# A nanobody against CcdB, substitution by substitution

The starting design was a 122-residue nanobody that lay against the bacterial toxin CcdB using all three CDR loops and part of its framework. Nothing was tested at the bench: every structure and every effect on binding was predicted by a model. Residues are numbered sequentially along each chain, not by an antibody scheme.

Target sequence: MGRYDVYANPEASERKQTPYFVDVQNDYIDALGTRVVVPLRRESVFGPRARNLNPAFTVGADNVVLDTAALGAVPLVDLRKAVANLRDERAAIQEALDTLFGAY

Starting design: EVQLVESGGGLVQAGGSLRLFCAASGFTFSEYIMAWLRQAPGKRREWVAMILFNGSGAYADSVKDRFTISRDNAKNTVSLQMNSLKPEDTAIYFCAALLIEHGEPTKETKHWGQGTQVTVSS

Here is the predicted structure of the unmutated complex.
Amino acid sequence: MGRYDVYANPEASERKQTPYFVDVQNDYIDALGTRVVVPLRRESVFGPRARNLNPAFTVGADNVVLDTAALGAVPLVDLRKAVANLRDERAAIQEALDTLFGAY
Amino acid sequence: EVQLVESGGGLVQAGGSLRLFCAASGFTFSEYIMAWLRQAPGKRREWVAMILFNGSGAYADSVKDRFTISRDNAKNTVSLQMNSLKPEDTAIYFCAALLIEHGEPTKETKHWGQGTQVTVSS
């Protein structure tokens, strides 16, 4: 389990809108039994994207959008096997977090 | 009135340590995500660390394993312990607060302090 790992959403009823979560927490902090994640929404149902806040990625065959403002903590028991990793997109994820907390 | 007041900045040699503090008032502190951002000369402000109201923390890759964010909801403070400092950590450091209500933050739900200067000499 590592930073930028992508997990399938365990709630089947939500997967049409939110197929995945991406882990944005550091690998060594886990005293609370949770991970800090950001939902990855299907691009087709997300609607208009805010500039820099909501970058788009591909996970497998899915076009997804980082819903940065919906970040939160998810229990470890809900995060099964990672299905992808977005480390190569880390600059865009960093820029989204920069925009979330303090747009320049 | 919302206030975020940073302190603890200063000049430190490379490899050294420094601890920043942020005192918060004027909002329900325990409901906010707290964060530290920094702005180096000629650079854009960048996120460094965040801590959720449940204590979960996350860090930018550039400071991972060197910086630790913590919060004390009883005292309305957030702090940043900075170890193994490098010259590239030189920046003004800002405390930030964010309340997420309906997904997308607004100008009324984001607050920043005035910043505290950290200078790391080689």
């Amino acid at each position: 389990m590592g930073r930028y790992d992508v997990y399938a959403n365990p709630e089947a009823s939500e997967r049409k809108q939110t197929p995945y979560f991406v882990d944005v927490q550091n690998d060594y902090i886990d005293a609370l039994g949770t991970r800090v994640v950001v939902p990855l929404r299907r691009e087709s149902v997300f609607g208009p994207r805010a500039r820099n806040l909501n970058p788009a990625f591909t996970v497998g065959a899915d076009n997804v959008v980082l819903d940065t403002a919906a970040l939160g903590a998810v229990p470890l028991v809900d995060l099964r096997k990672a299905v992808a990793n977005l480390r190569d997109e880390r600059a865009a994820i960093q820029e989204a977090l920069d925009t979330l907390f303090g747009a320049y | 009135e919302v206030q975020l007041v940073e302190s603890g900045g200063g000049l430190v040699q490379a490899g050294g340590s420094l601890r920043l503090f942020c005192a918060a008032s004027g909002f329900t502190f325990s409901e906010y995500i707290m964060a530290w951002l920094r702005q180096a000369p000629g650079k854009r402000r960048e996120w460094v660390a965040m801590i959720l109201f449940n204590g979960s923390g996350a860090y930018a890759d550039s400071v991972k394993d060197r910086f630790t964010i913590s919060r004390d909801n009883a005292k309305n403070t957030v702090s940043l312990q900075m170890n193994s400092l490098k010259p590239e950590d030189t920046a003004i450091y800002f405390c930030a607060a964010l309340l997420i209500e309906h997904g997308e933050p607004t100008k009324e739900t984001k607050h920043w302090g005035q910043g505290t200067q950290v200078t790391v000499s080689s």

The interface centred on the target's Phe101, which was surrounded by the binder's Ile33, Ala35, Leu37, Trp47, Met50, Leu98, Lys110 and Trp112. Beside this largely hydrophobic cluster lay a more polar region. There the binder's Ser56 hydrogen-bonded to target Thr34, its Tyr59 made backbone hydrogen bonds with target Arg3 and Asn26, and its Asp61 formed a salt bridge with the same arginine. This design was the first reference, meaning the best so far, on which each new design was built and against which it was judged.

## The Phe101 cluster and its surroundings

The M50W/K110N variant was predicted to bind far more weakly, and could not be placed reliably on the target. The binder's Met50 had rested against target Leu71 and Phe101, while its Lys110 had hydrogen-bonded to the backbone of target Thr99 and Leu100. A rigid indole may not fit where flexible methionine did, and asparagine may be too short for those bonds, but the two effects could not be separated.

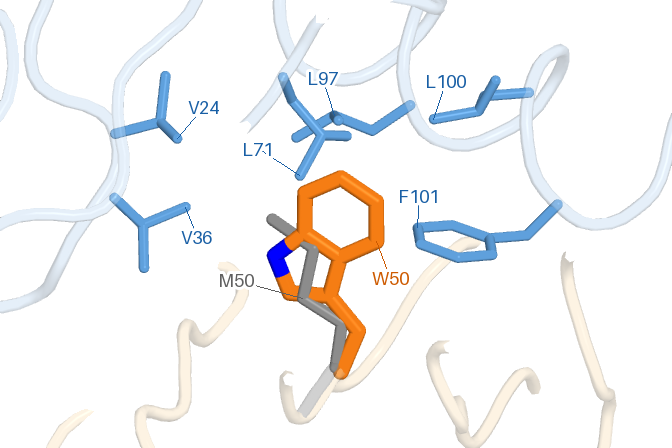
M50W overlaid on the reference pose, with the old side chain gray, the new one orange and target residues, including Leu71, Leu97 and Phe101, blue. Throughout, dashed lines are the polar contacts of just the one model drawn; the text follows the consensus of the predictions, so the two can differ.

A35Y/S56N weakened predicted binding. The binder's Tyr35 still touched target Phe101 and added a hydrogen bond to its backbone. Asn56 kept serine's link to target Thr34 and also reached Gln25, Leu32 and Val36. However, the binder's Trp47 lost its backbone hydrogen bond with target Gln94, so the added contacts may have come at the price of a poorer overall fit.

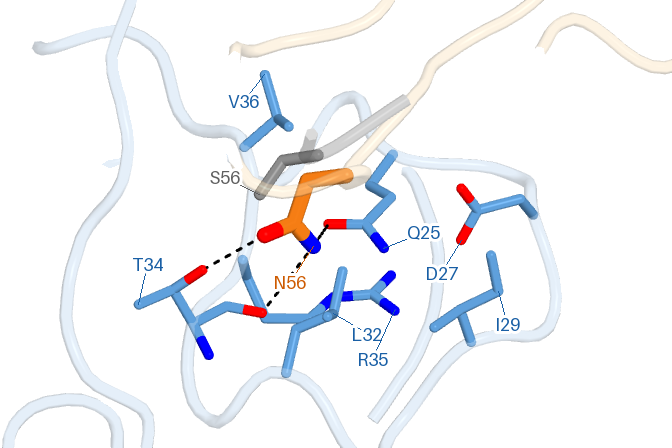
S56N among target residues including Gln25, Leu32, Thr34 and Val36.

With Y59W/E104Y, the modelled interface was worse than that of the reference. The binder's Trp59 kept the backbone hydrogen bonds but lost tyrosine's packing against target Asn26 and Ile29. In CDR3, Glu104 had only grazed target Ala69, whereas its replacement met target Leu53. The lost packing is one possible cause, though neither substitution was tried alone.

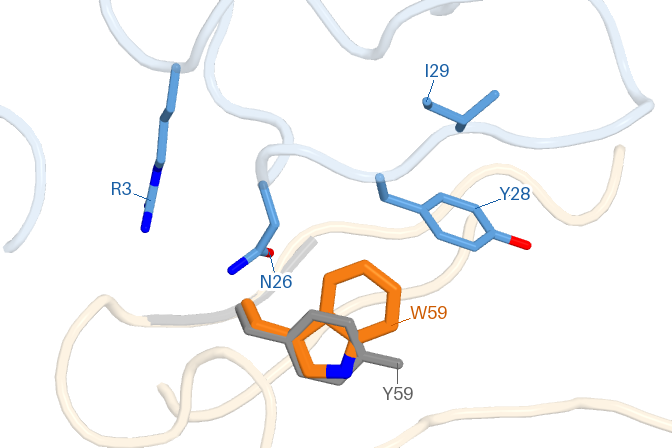
Y59W beside target Arg3, Asn26, Tyr28 and Ile29.

Carrying L98F, the binder was expected to bind less well. Phenylalanine at this CDR3 position touched target Leu100 and Phe101, just as leucine had. The larger, flatter ring found no new partner, and perhaps matched that surface less closely.

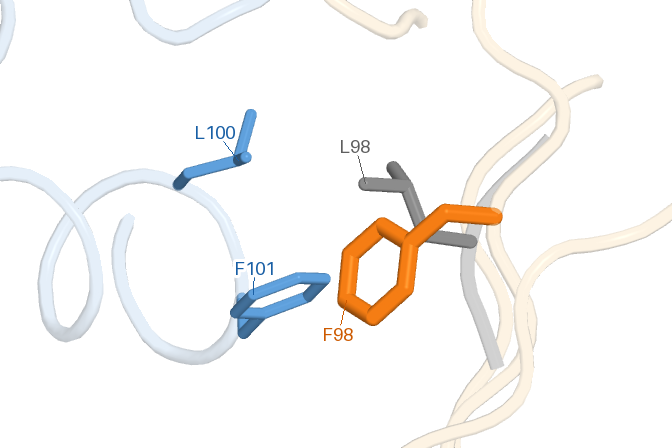
L98F beside target Leu100 and Phe101.

The A35R variant bound far more weakly in the prediction, with no dependable binding pose. Ala35 in CDR1 had presented just a methyl group to target Phe101. Arginine would probably crowd that ring and bury a charge among hydrophobic side chains.

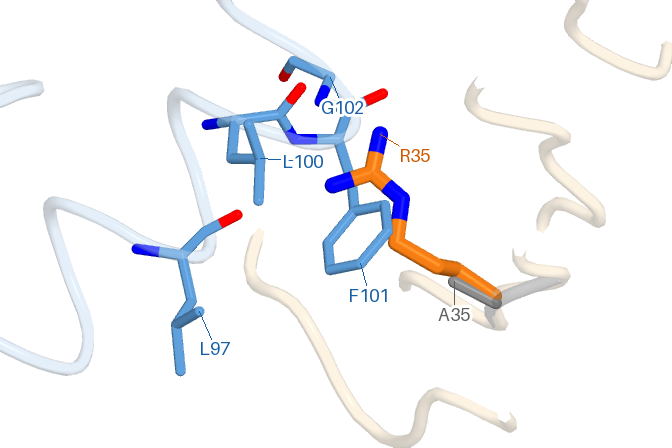
A35R overlaid on the reference pose, near target Leu97, Leu100, Phe101 and Gly102.

## CDR2 along Gln25, Thr34 and Val36 of the target

S56T/G57A left predicted binding about the same and was not kept. Threonine preserved a hydroxyl and the hydrogen bond to target Thr34, while adding contact with target Val36. The binder's Ala57, like the glycine before it, only skimmed the surface.

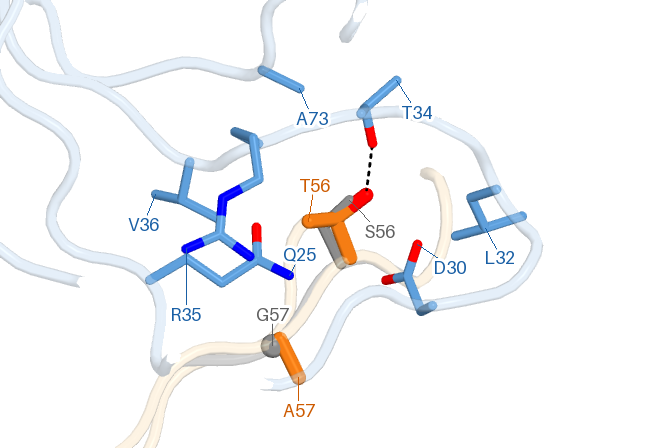
S56T/G57A near target Gln25, Asp30, Thr34 and Val36.

The computed interface of G55L/A58R was far worse than the reference's, and no convincing pose emerged. The binder's Gly55 had brushed target Leu32, and its Ala58 had lain close to target Val24, Gln25 and Asn26. Light contact need not mean spare room: arginine may have collided with the target, or the loop may have needed glycine's flexibility.

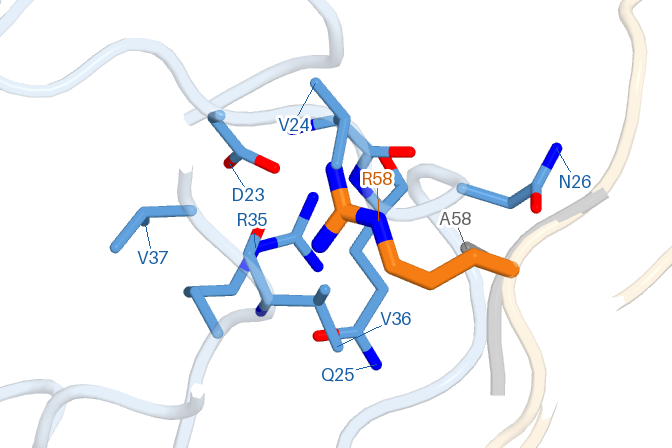
A58R overlaid on the reference pose, near target Val24, Gln25, Asn26 and Val36.

With G57T, the binder improved in predicted binding, and this design became the reference. Threonine, like glycine, made only glancing contact with target Gln25 and Val36. Elsewhere, binder Trp47 traded packing against target Asp98 for Arg3, binder Lys64 reached target Asn26, and binder Leu52 left target Leu71. These shifts did not clearly explain the gain, although replacing glycine may have steadied the loop.

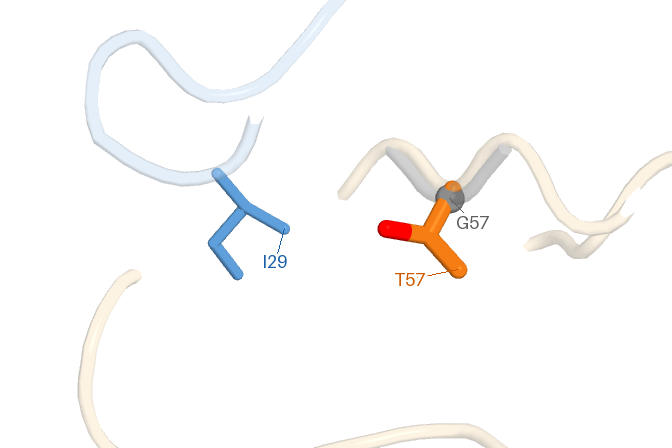
G57T with target Ile29.

## CDR1 and CDR2 at Phe101 and Thr34 of the target

The A35L variant was predicted to bind far more weakly than the new reference, and had no reliable pose. Leucine is chemically suited to an aromatic neighbour such as target Phe101, so the likely difficulty was fitting its branched shape into the space alanine had occupied.

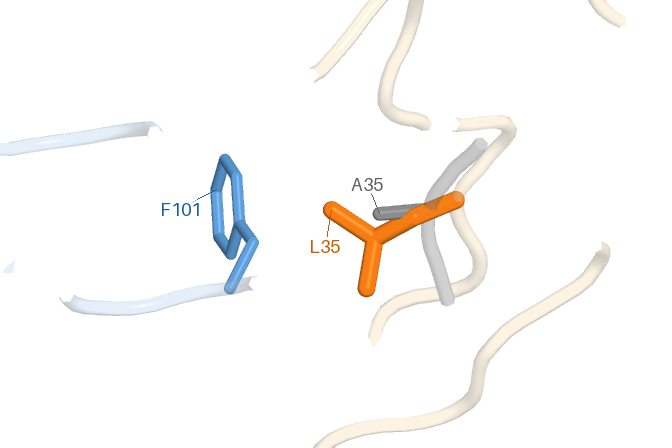
A35L beside target Phe101.

A35V/S56G weakened modelled binding. The binder's Val35 still met target Phe101, but its Ile33 no longer did. Gly56 gave up the hydrogen bond to target Thr34, which binder Asn54 took over, and hydrogen bonds to target Gln94 and Thr99 also disappeared. Either substitution could have been responsible.

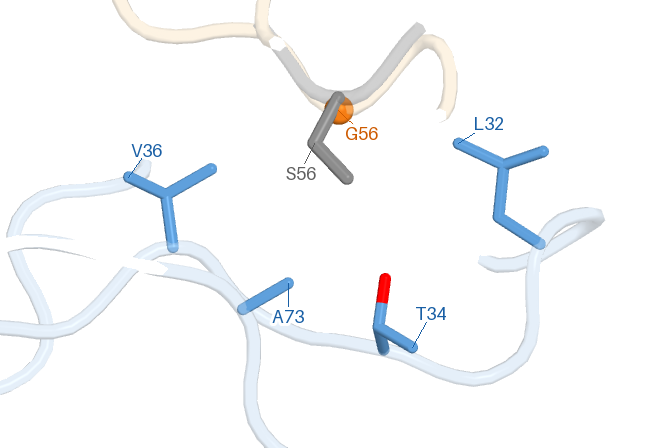
S56G near target Leu32, Thr34, Val36 and Ala73.

## CDR2 and CDR3 on the flanks of the cluster

For T57N/E108Y, the predicted interface was better than the reference's, and both substitutions were carried forward. The binder's Asn57 touched target Gln25 and Val36 as lightly as threonine had. In CDR3, Glu108 had made no lasting contact, whereas Tyr108 lay against target Ala69 and Leu100. An aromatic ring covering that hydrophobic patch is a plausible explanation, but its contribution was not isolated.

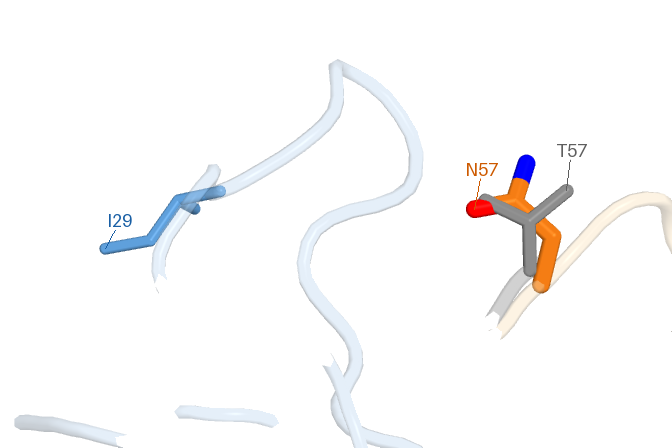
T57N with target Ile29.

Carrying L52Y/S56L, the binder was greatly impaired in predicted binding and could not be positioned with confidence. Its Leu52 had sat against target Gly72, and its Ser56 had bonded to target Thr34. Both replacements added bulk, and one removed a hydrogen-bonding hydroxyl, which together may have kept CDR2 from settling.

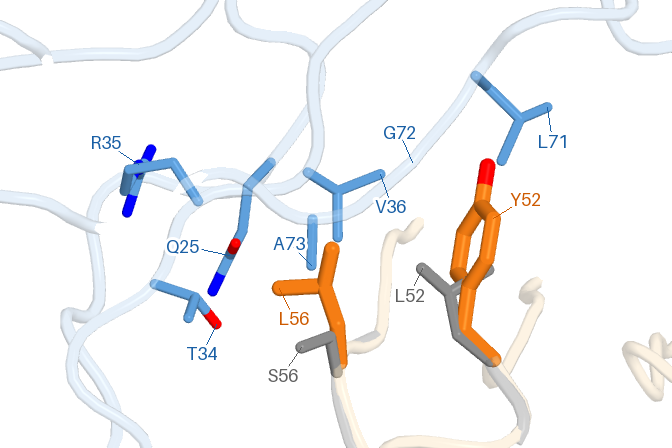
L52Y/S56L overlaid on the reference pose, near target Thr34, Val36, Leu71 and Gly72.

The K110S variant was expected to bind more weakly. Lysine's long side chain had reached the backbone of target Thr99 and Leu100, near a helix end, where carbonyl oxygens are often free to accept hydrogen bonds. Serine lost those bonds and merely grazed target Phe101 and Gly102. New contacts from binder Arg44 to target Tyr104 and from binder Tyr108 to target Leu53 apparently did not compensate.

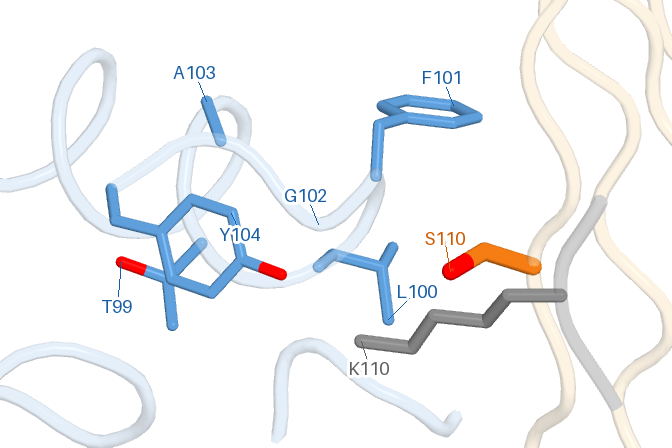
K110S beside the target stretch from Thr99 to Tyr104.

N54D left computed binding essentially unchanged, so the reference stood. Both side chains made only faint contact with target Leu32 and Ala73, suggesting that a negative charge at this edge of CDR2 had little to gain or disturb.

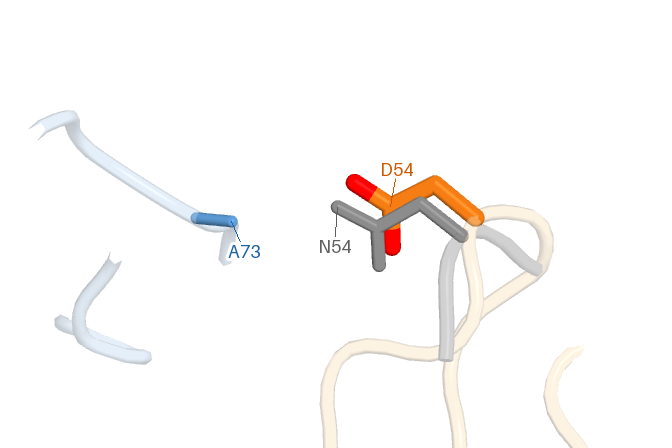
N54D with target Ala73.

The modelled interface of Y59N was better, making it the new reference. Asparagine retained the backbone hydrogen bonds with target Arg3 and Asn26, along with the packing against Asn26. The aromatic ring thus seemed dispensable. A small amide may suit these polar surroundings, though the unchanged contacts did not explain the gain.

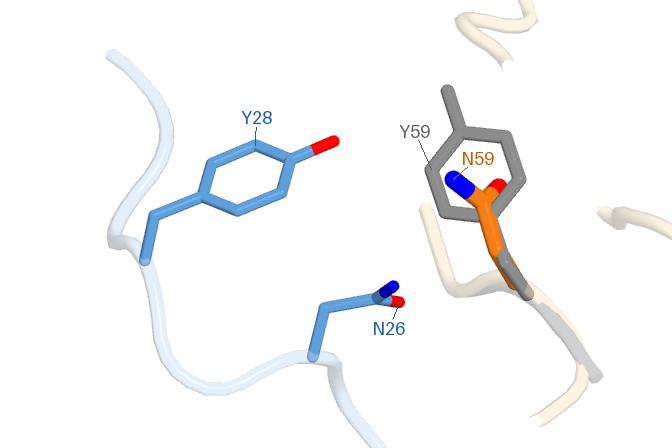
Y59N beside target Asn26 and Tyr28.

With L98T, predicted binding was severely impaired, and no trustworthy pose remained. The binder's Leu98 had spanned target Leu100 and Phe101, and the shorter, more polar threonine probably left that surface poorly covered. Since phenylalanine had also fared worse, the position appeared to need leucine's shape as well as its hydrophobicity.

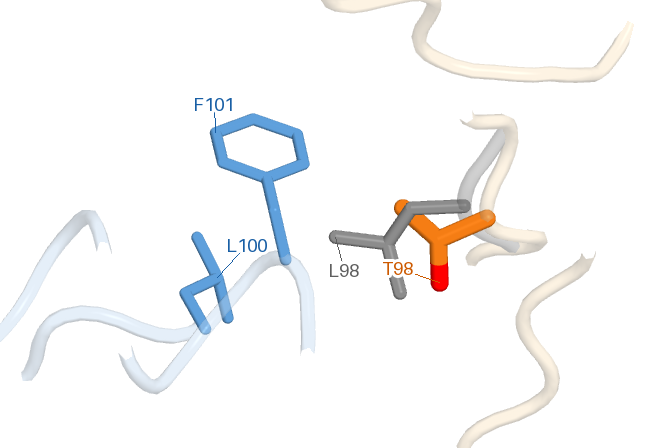
L98T overlaid on the reference pose, beside target Leu100 and Phe101.

## The interface as a whole

The best design carried G57N/Y59N/E108Y relative to the start, with position 57 having passed through threonine. It was predicted to bind far better than the starting design, in a confidently modelled pose.

Final design: EVQLVESGGGLVQAGGSLRLFCAASGFTFSEYIMAWLRQAPGKRREWVAMILFNGSNANADSVKDRFTISRDNAKNTVSLQMNSLKPEDTAIYFCAALLIEHGEPTKYTKHWGQGTQVTVSS

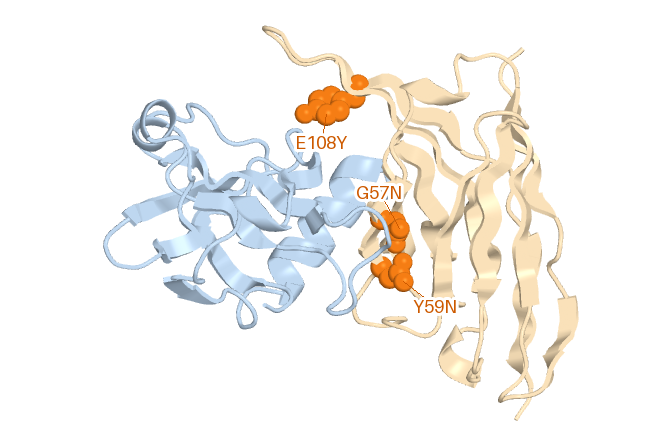
The final complex, with the target pale blue, the binder pale orange and the side chains of G57N/Y59N/E108Y as orange spheres.

The predictions favor a close hydrophobic fit around target Phe101, supplied by the binder's Ile33, Ala35, Leu37, Trp47, Met50 and Leu98. They also favor a long hydrogen-bond donor, lysine, at binder position 110 to reach the target backbone, and possibly an aromatic residue at 108 over target Ala69 and Leu100. On the polar side, they favor modest polar side chains at binder positions 57 and 59, with serine or threonine at 56 facing target Thr34. The salt bridge from binder Asp61 to target Arg3 and the backbone hydrogen bonds involving binder Trp47 and Trp112 were present in the final design, though those residues were never varied.

The clearest things to avoid are replacing the binder's Ala35 or Leu98 and shortening its Lys110. Bulky substitutions in CDR2 also deserve caution, although they were tried only in pairs. Extra contacts alone were a poor guide, since several designs gained them and still lost predicted binding.